# Replacements in a nanobody modelled against ribosomal protein bS1

The target is the S1 motif domain of small ribosomal subunit protein bS1 from Buchnera aphidicola subsp. Acyrthosiphon pisum.

Target sequence: GAIITGIIKSLDKKNIIVKLPENLEGVIKLTEITRVYSETMINKLKIEDKILVKLSSFDRKNRIIYLTIH

Starting nanobody, numbered sequentially along the chain: QVQLVESGGGLVQAGGSLRLSCAASRRIDGLRYNAWFRQAPGKEREFVAKILRILDLTTYGDSVKGRFTISRDKGKNTVYLQMDSLKPEDTAVYYCAASLSTGDAYRPEEYDYWGQGTQVTVSS

Here is the predicted structure of the unmutated complex.
């Protein structure tokens, strides 16, 4: 899978919302976040940070793009 | 000035439940953690639970894991501690606390704001 540079749009409950090229959005689940980042790394995340991601899956019913962190 | 005020403490029989609340008088800009600590007579303050406000990531002390739940209501600037399956060993003054720390905030020294405490007494 291709590596995509995303921009953190939201750090809401449970998930990171990431802005992708062509006005798309993707979601990184909490389980993926805690797999990759320590608590102190999570504490330092901010809106507008760049994050390298890959497409993981697409929930067709809810039209949600799920991402993994590269 | 910001004040944290605990409520919901009291006397309860072993096996019972209590829900503590911690209300902030004003929103605290840049806040990273909310937490609960407790202090029994003759003991040091003990970490109970914390919530990292980014992603609401929760962490619990080993003695309360599975029995207590920390949560918060963003709209009310309020933090809760739901305490289930209470034991006499849970008897203590419970303090809510808030921190601006970018670290992992396990120690009381990392907390910038403190409530005055609320007594919880669990009878056998």

All structures and binding changes described here are computational predictions, not measurements.

## Mutant 1: tyrosine in place of Arg32, valine in place of Ile54

The starting nanobody is the first template, the design against which a mutant is compared. Its Arg32, in CDR1, hydrogen-bonds to the side chain and backbone of target Asn43, while Ile54, in CDR2, packs against target Leu11 and Asn43. Predicted binding is much weaker, and the template is kept. The mutant cannot be placed reliably on the target, and either replacement could be responsible.

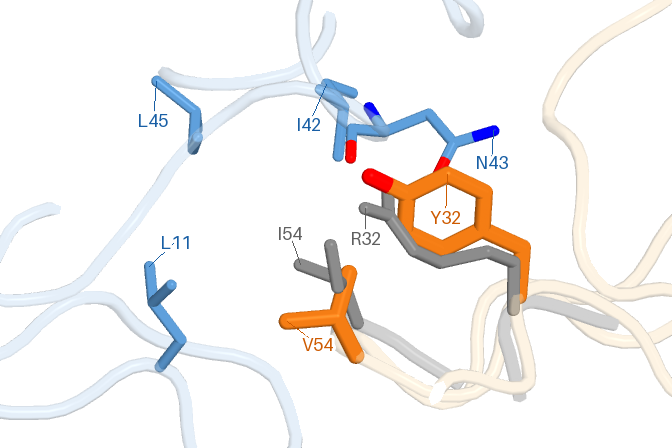
Tyrosine in place of Arg32 and valine in place of Ile54, overlaid on the template's pose near target Leu11, Ile42, Asn43 and Leu45, with old side chains gray, new ones orange and target residues blue. Throughout, dashed lines are the polar contacts of just the one model drawn; only those that persist from model to model count as bonds in the text.

## Mutant 2: asparagine in place of Ile54

Ile54 offers only a hydrocarbon side chain to target Leu11 and Asn43. Asparagine is expected to enhance affinity, and this mutant becomes the template. Asn54 still touches Leu11 and adds hydrogen bonds to the backbone of target Ile42, Asn43 and Leu45, where a helix gives way to a loop. Its amide probably satisfies backbone groups that isoleucine could only cover. Elsewhere, nanobody Arg32 and Thr102 gain packing on target Asn43 and Lys44, respectively, while nanobody Leu55 loses target Ile16.

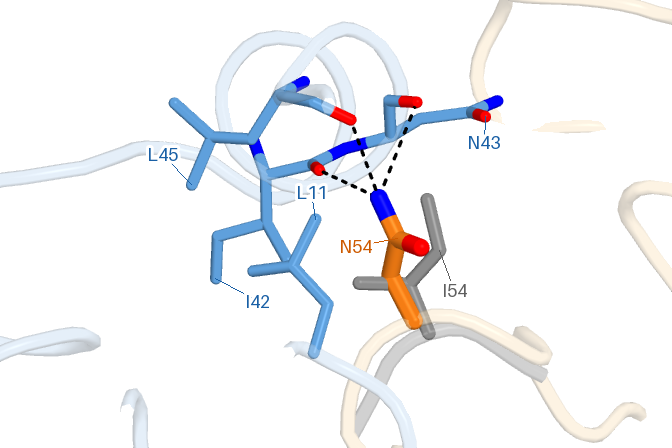
Asparagine in place of Ile54, with target Leu11, Ile42, Asn43 and Leu45.

## Mutant 3: phenylalanine in place of Leu55

Leu55, in CDR2, packs against target Leu11, Ile33 and Ile42 and shares a backbone-to-backbone hydrogen bond with Leu11. The replacement is expected to reduce affinity sharply and is dropped. Phe55 keeps these contacts and also reaches target Lys13, Lys14, Asn15, Ile16 and Leu30. However, nanobody Asn54 loses Leu11, and nanobody Asp56 loses its hydrogen bond to Lys14. The ring may fit only by displacing its neighbours, so touching more of the target need not help.

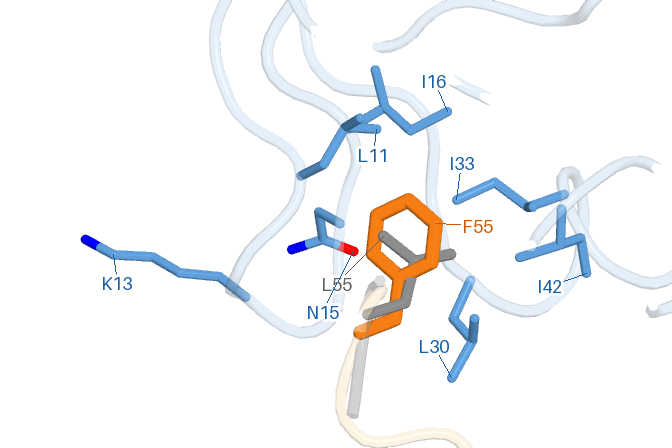
Phenylalanine in place of Leu55, with target Leu11, Ile16, Leu30, Ile33 and Ile42.

## Mutant 4: glutamine in place of Asp56, histidine in place of Ser101

Both old residues hydrogen-bond through their backbones, Asp56 (CDR2) to target Lys14 and Ser101 (CDR3) to target Asn43. Predicted binding is stronger, and both replacements enter the template. The backbone bonds persist, while nanobody Leu55 gains packing on target Asn15 and nanobody Leu57 on target Ile42. Neither new side chain makes a contact that explains the gain. CDR2 may settle more snugly, but the credit cannot be divided between the replacements.

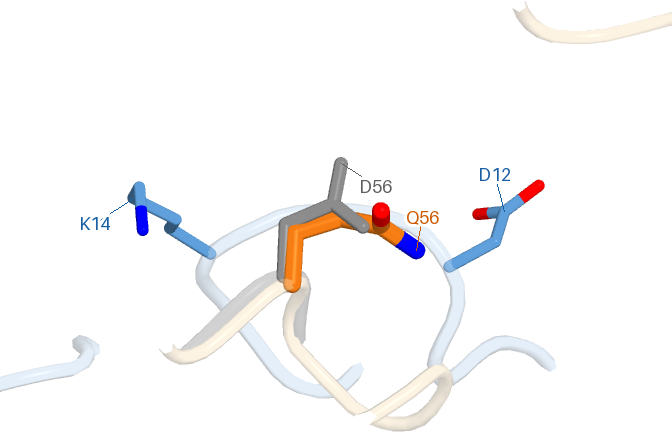
Glutamine in place of Asp56, with target Asp12 and Lys14.

## Mutant 5: isoleucine in place of Asn54, serine in place of Gln56

In the new template, Asn54 touches target Leu11 and hydrogen-bonds to the backbone of Ile42 and Leu45, and the backbone of Gln56 bonds to target Lys14. A large drop in affinity is predicted, so the template stands. Ile54 packs on Leu11, Ile42 and Asn43, and Ser56 on Lys14. Both positions trade hydrogen bonds for simple packing, a plausible cause of the drop.

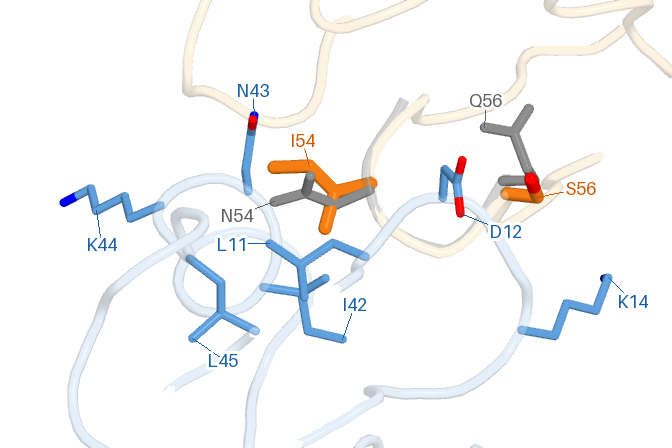
Isoleucine in place of Asn54 and serine in place of Gln56, with target Leu11, Lys14, Ile42, Asn43 and Leu45.

## Mutant 6: glycine in place of Arg32, phenylalanine in place of Tyr33

In CDR1, Arg32 packs on and hydrogen-bonds to target Asn43, and Tyr33 hydrogen-bonds to target Glu39. Together the replacements are expected to reduce affinity greatly, and neither is kept. No dependable pose emerges. Glycine has no side chain and phenylalanine lacks tyrosine's hydroxyl, so CDR1 probably loses its polar hold on the target helix.

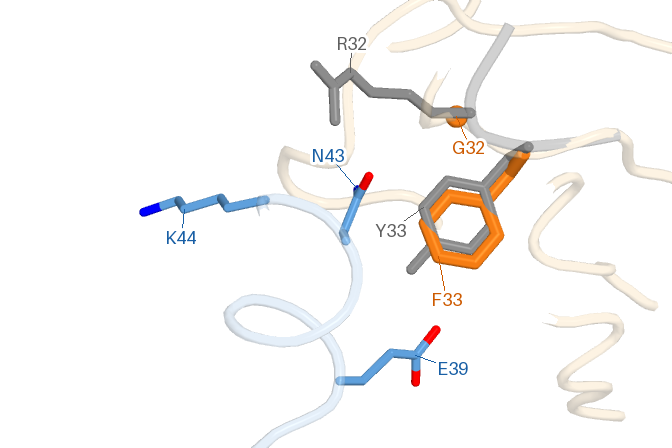
Glycine in place of Arg32 and phenylalanine in place of Tyr33, overlaid on the template's pose near target Glu39, Asn43 and Lys44.

## Mutant 7: lysine in place of Asn54, tryptophan in place of Thr59

Asn54 bonds to the target backbone at Ile42 and Leu45, whereas Thr59, in CDR2, only grazes target Glu39. The pair gives far weaker predicted binding and is discarded. Lys54 bonds to the backbone of Asn43 and Leu45 and Trp59 packs on Glu39, but position 54 loses Leu11 and nanobody Gln56 no longer bonds to target Lys14. Either larger side chain may shift CDR2, and hydrogen bonds at position 54 appear to be no guarantee of a good fit.

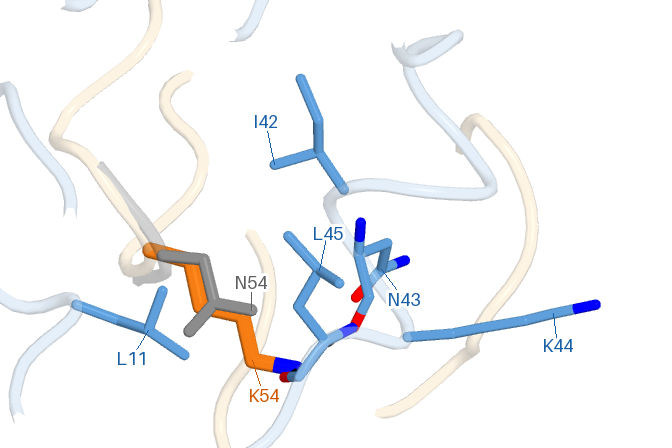
Lysine in place of Asn54, with target Leu11, Ile42, Asn43 and Leu45.

## Mutant 8: tyrosine in place of Leu52, aspartate in place of Asn54

Leu52, in CDR2, lies against target Ile42 and Asn43, near the target backbone that Asn54 binds. Predicted affinity falls steeply, leaving the template unchanged. The binding pose is uncertain. Aspartate resembles asparagine in shape but cannot donate hydrogen bonds to backbone carbonyls, and tyrosine may crowd the helix. Either could account for the loss.

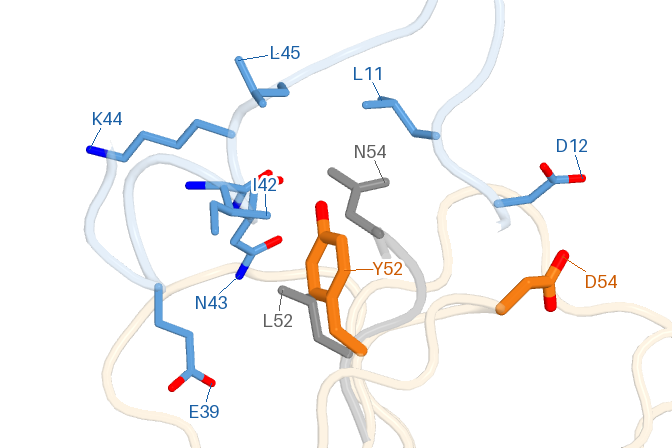
Tyrosine in place of Leu52 and aspartate in place of Asn54, overlaid on the template's pose near target Leu11, Ile42, Asn43 and Leu45.

## Mutant 9: tryptophan in place of Thr102, threonine in place of Gly103

These CDR3 residues both hydrogen-bond to target Asn43 through their backbones, and Thr102 also packs on target Lys44. The mutant is expected to bind much more weakly and is set aside. Trp102 packs on Asn43 and Lys44, but Thr103 only brushes Asn43, and the backbone bonds disappear at both positions. The added bulk probably keeps the loop from approaching closely.

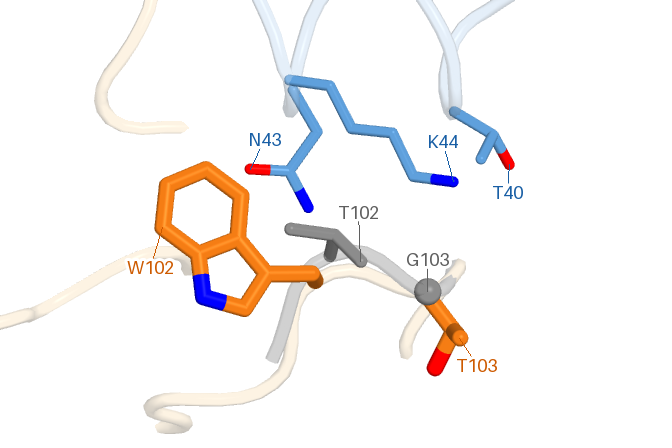
Tryptophan in place of Thr102 and threonine in place of Gly103, with target Thr40, Asn43 and Lys44.

## Mutant 10: glycine in place of Leu55

Leu55 now contacts target Leu11, Asn15, Ile33 and Ile42, and keeps its backbone bond to Leu11. With glycine, predicted binding is far weaker, so leucine stays. The model finds no convincing placement. Removing the side chain presumably leaves a largely hydrophobic patch unfilled and makes CDR2 more flexible.

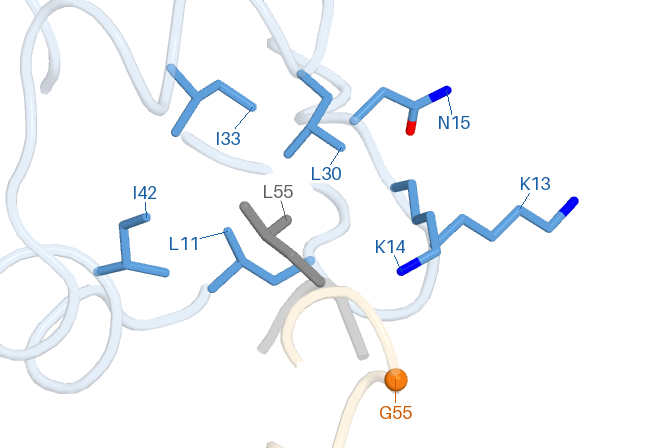
Glycine in place of Leu55, overlaid on the template's pose near target Leu11, Asn15, Ile33 and Ile42.

## Mutant 11: leucine in place of Gly103, tryptophan in place of Tyr106

The backbone of Gly103 bonds to target Asn43, while Tyr106, also in CDR3, has only marginal contact with target Glu39. These replacements are expected to reduce affinity severely and are not carried forward. The complex has no reliable pose. There may be no room for leucine where glycine meets the helix, although the tryptophan could also contribute.

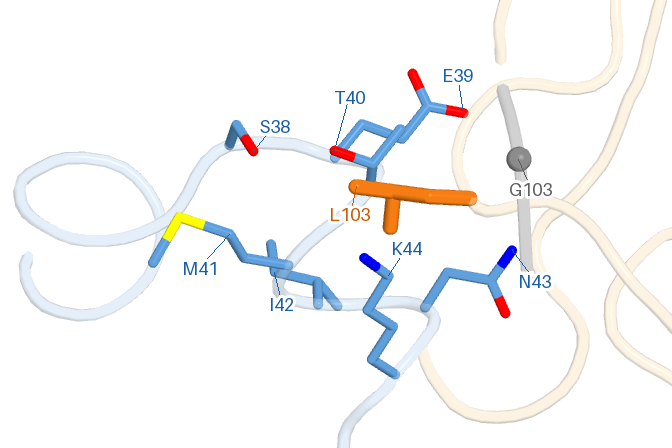
Leucine in place of Gly103, overlaid on the template's pose near target Glu39, Thr40, Asn43 and Lys44.

## Mutant 12: serine in place of Asn54

Asn54 spans the gap between target Leu11 and the backbone of Ile42 and Leu45. Serine makes predicted binding much weaker, and asparagine is retained. Ser54 scarcely reaches any of these residues, and nanobody Gln56 loses its bond to target Lys14. Serine is polar but seems too short to do the work of the amide.

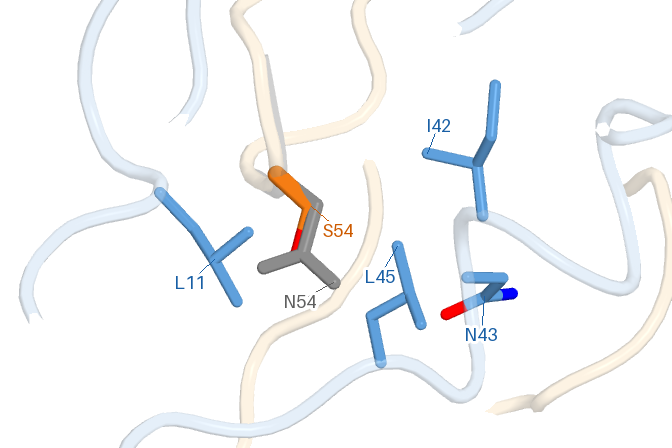
Serine in place of Asn54, with target Leu11, Ile42, Asn43 and Leu45.

## Mutant 13: leucine in place of Arg32, alanine in place of Gly103

Both old residues hydrogen-bond to target Asn43, Arg32 through its side chain and Gly103 through its backbone. The model predicts a large loss of affinity, and the template remains. No trustworthy pose is obtained. Leucine cannot reproduce arginine's hydrogen bonds, and even a methyl group may hinder CDR3, but the two effects cannot be separated.

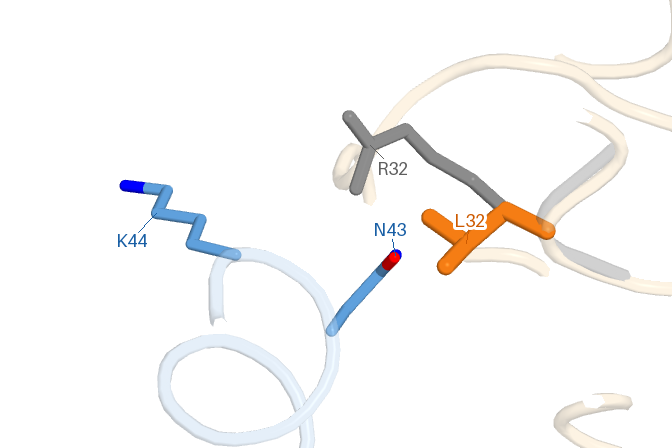
Leucine in place of Arg32, overlaid on the template's pose near target Asn43 and Lys44.

## Mutant 14: valine in place of Leu52, glutamine in place of Asn54

Leu52 packs on target Ile42 and Asn43, and Asn54 bonds to the backbone of Ile42 and Leu45. Although chemically conservative, the pair is expected to reduce affinity greatly and is rejected. Its position on the target is unresolved. Valine may fall short of the helix, or glutamine's extra methylene may carry the amide past its partners.

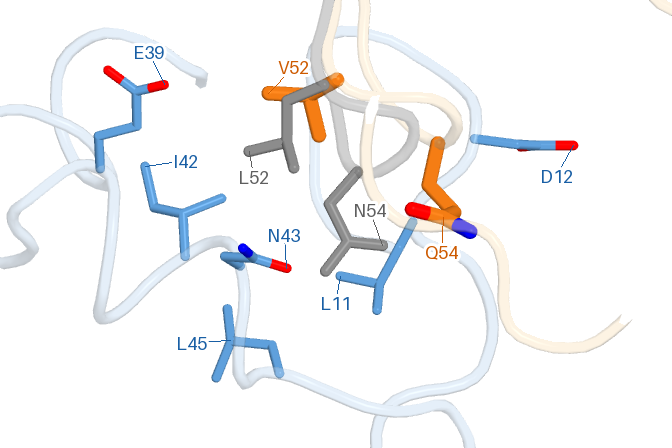
Valine in place of Leu52 and glutamine in place of Asn54, overlaid on the template's pose near target Leu11, Ile42, Asn43 and Leu45.

## Mutant 15: valine in place of Leu55, methionine in place of Asp104

Leu55 sits among target Leu11, Asn15, Ile33 and Ile42, while Asp104, in CDR3, lightly touches target Glu39 and Thr40. Predicted binding is again far weaker, with no change of template. The mutant lacks a well-defined pose. Valine may be too short to fill leucine's site, though an effect of the methionine cannot be excluded.

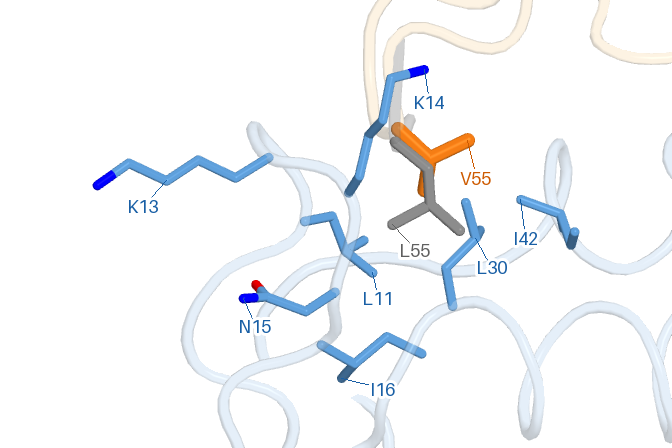
Valine in place of Leu55, overlaid on the template's pose near target Leu11, Asn15, Leu30 and Ile42.

## Mutant 16: isoleucine in place of Asn54

This replacement, now made alone, restores the starting residue where Asn54 touches target Leu11 and bonds to the backbone of Ile42 and Leu45. It is expected to reduce affinity strongly, so Asn54 stays. Ile54 packs on Ile42 and Asn43 without hydrogen bonds. As in mutant 5, nanobody Arg32, Leu57 and Thr102 lose packing on target Asn43, Ile42 and Lys44, respectively. The asparagine thus seems to help seat all three CDRs.

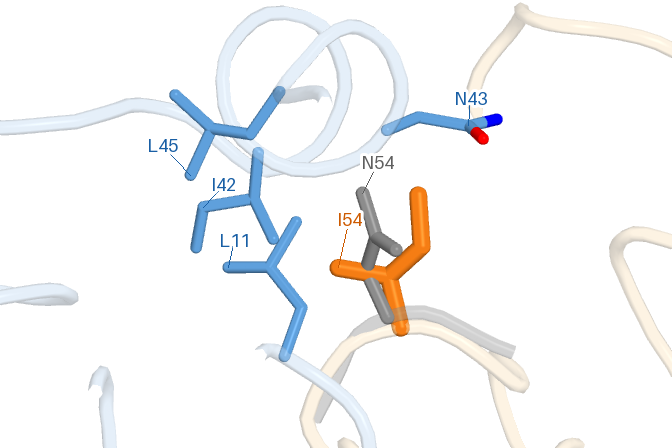
Isoleucine in place of Asn54, with target Leu11, Ile42, Asn43 and Leu45.

## Mutant 17: tryptophan in place of Leu55

Leu55 occupies the patch formed by target Leu11, Ile33 and Ile42, next to Asn15. Far weaker binding is predicted for tryptophan, which is not adopted. No credible pose is found, and the indole is probably too large. Taken with phenylalanine and glycine, this suggests that the site needs a hydrophobic side chain of about leucine's size.

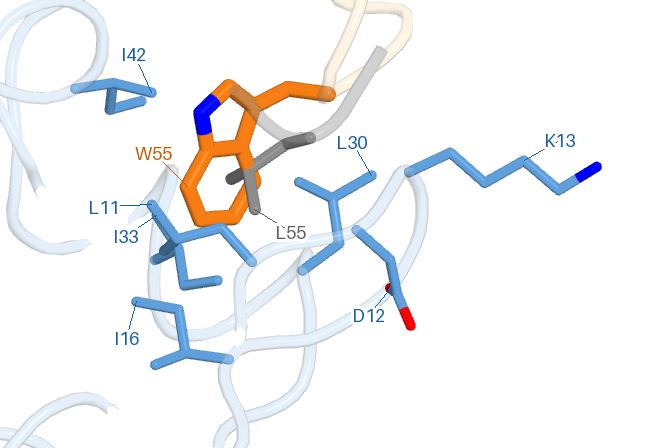
Tryptophan in place of Leu55, overlaid on the template's pose near target Leu11, Ile16, Leu30, Ile33 and Ile42.

## Mutant 18: methionine in place of Asn54

Asn54 combines packing on target Leu11 with hydrogen bonds to the backbone of Ile42 and Leu45. Methionine is expected to reduce affinity by a wide margin, and the template is kept. Met54 packs on Leu11, Ile42, Asn43 and Leu45 but forms no hydrogen bonds, and nanobody Leu52 loses contact with Ile42 and Asn43. Broader packing apparently cannot substitute for a compact, well-placed amide.

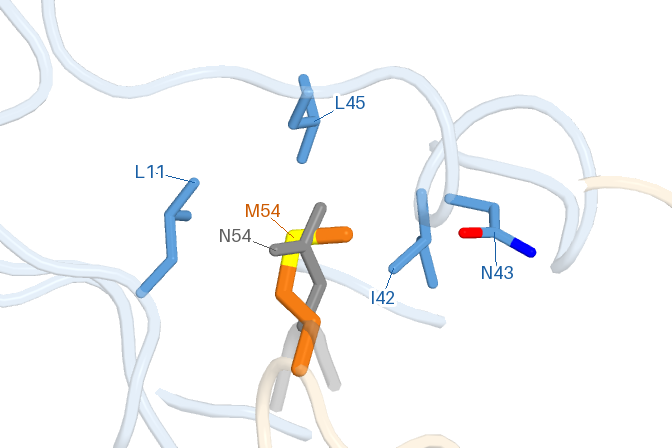
Methionine in place of Asn54, with target Leu11, Ile42, Asn43 and Leu45.

## Mutant 19: threonine in place of Arg32, aspartate in place of Tyr33

Arg32 hydrogen-bonds to target Asn43, and Tyr33 to target Glu39. Predicted binding is much weaker, and neither replacement is retained. The pose cannot be established with confidence. Both new side chains are polar but probably too short to reach these partners, and aspartate may also be repelled by Glu39.

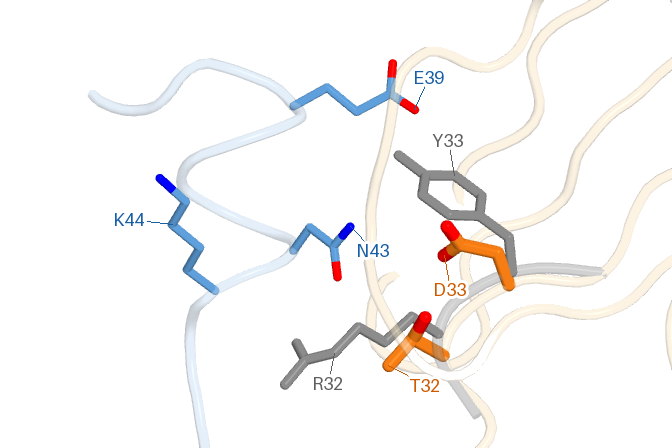
Threonine in place of Arg32 and aspartate in place of Tyr33, overlaid on the template's pose near target Glu39, Asn43 and Lys44.

## The final design and what the target favors

The best design is mutant 4, which carries asparagine in place of Ile54, glutamine in place of Asp56 and histidine in place of Ser101. Its predicted binding is much stronger than that of the starting nanobody, and its modelled interface is of moderate confidence.

Final sequence: QVQLVESGGGLVQAGGSLRLSCAASRRIDGLRYNAWFRQAPGKEREFVAKILRNLQLTTYGDSVKGRFTISRDKGKNTVYLQMDSLKPEDTAVYYCAASLHTGDAYRPEEYDYWGQGTQVTVSS

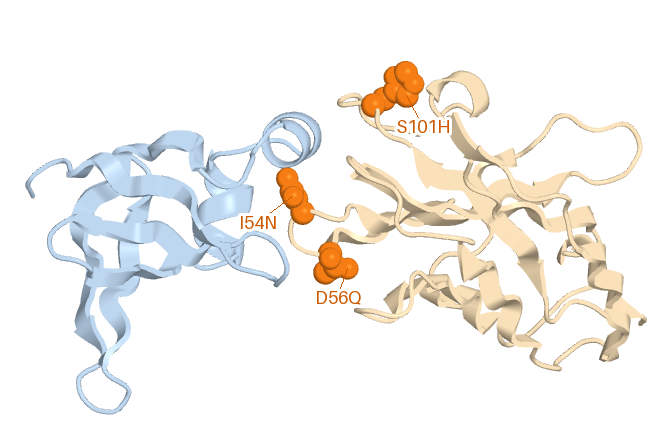
The whole final complex, with the target pale blue, the nanobody pale orange and the side chains that differ from the start as orange spheres.

The clearest predicted preferences lie in CDR2, where single replacements isolate two positions. Position 54 favors asparagine, whose short, neutral amide reaches the target backbone at Ile42 and Leu45. Position 55 favors leucine, which fits against target Leu11, Ile33 and Ile42 while its backbone bonds to Leu11. Nanobody Leu52 and Leu57 add packing on Ile42. Gln56 and His101 are favored as a pair, for reasons their contacts leave unclear.

On the target helix, the predictions favor polar partners. Target Asn43 is held by nanobody Arg32 and the backbone of His101, Thr102 and Gly103. Target Glu39 takes a hydrogen bond from nanobody Tyr33 and a salt bridge from nanobody Lys50. Support for these positions is less direct, since Lys50 is never varied and the others change only in pairs.

The predictions argue against hydrophobic or undersized side chains at position 54, against aromatic rings or glycine at position 55 and, more tentatively, against shortening Arg32 or adding bulk at Gly103. Overall, they favor side chains that fit closely and preserve the hydrogen bonds around target Ile42 to Leu45 over those that merely touch more surface.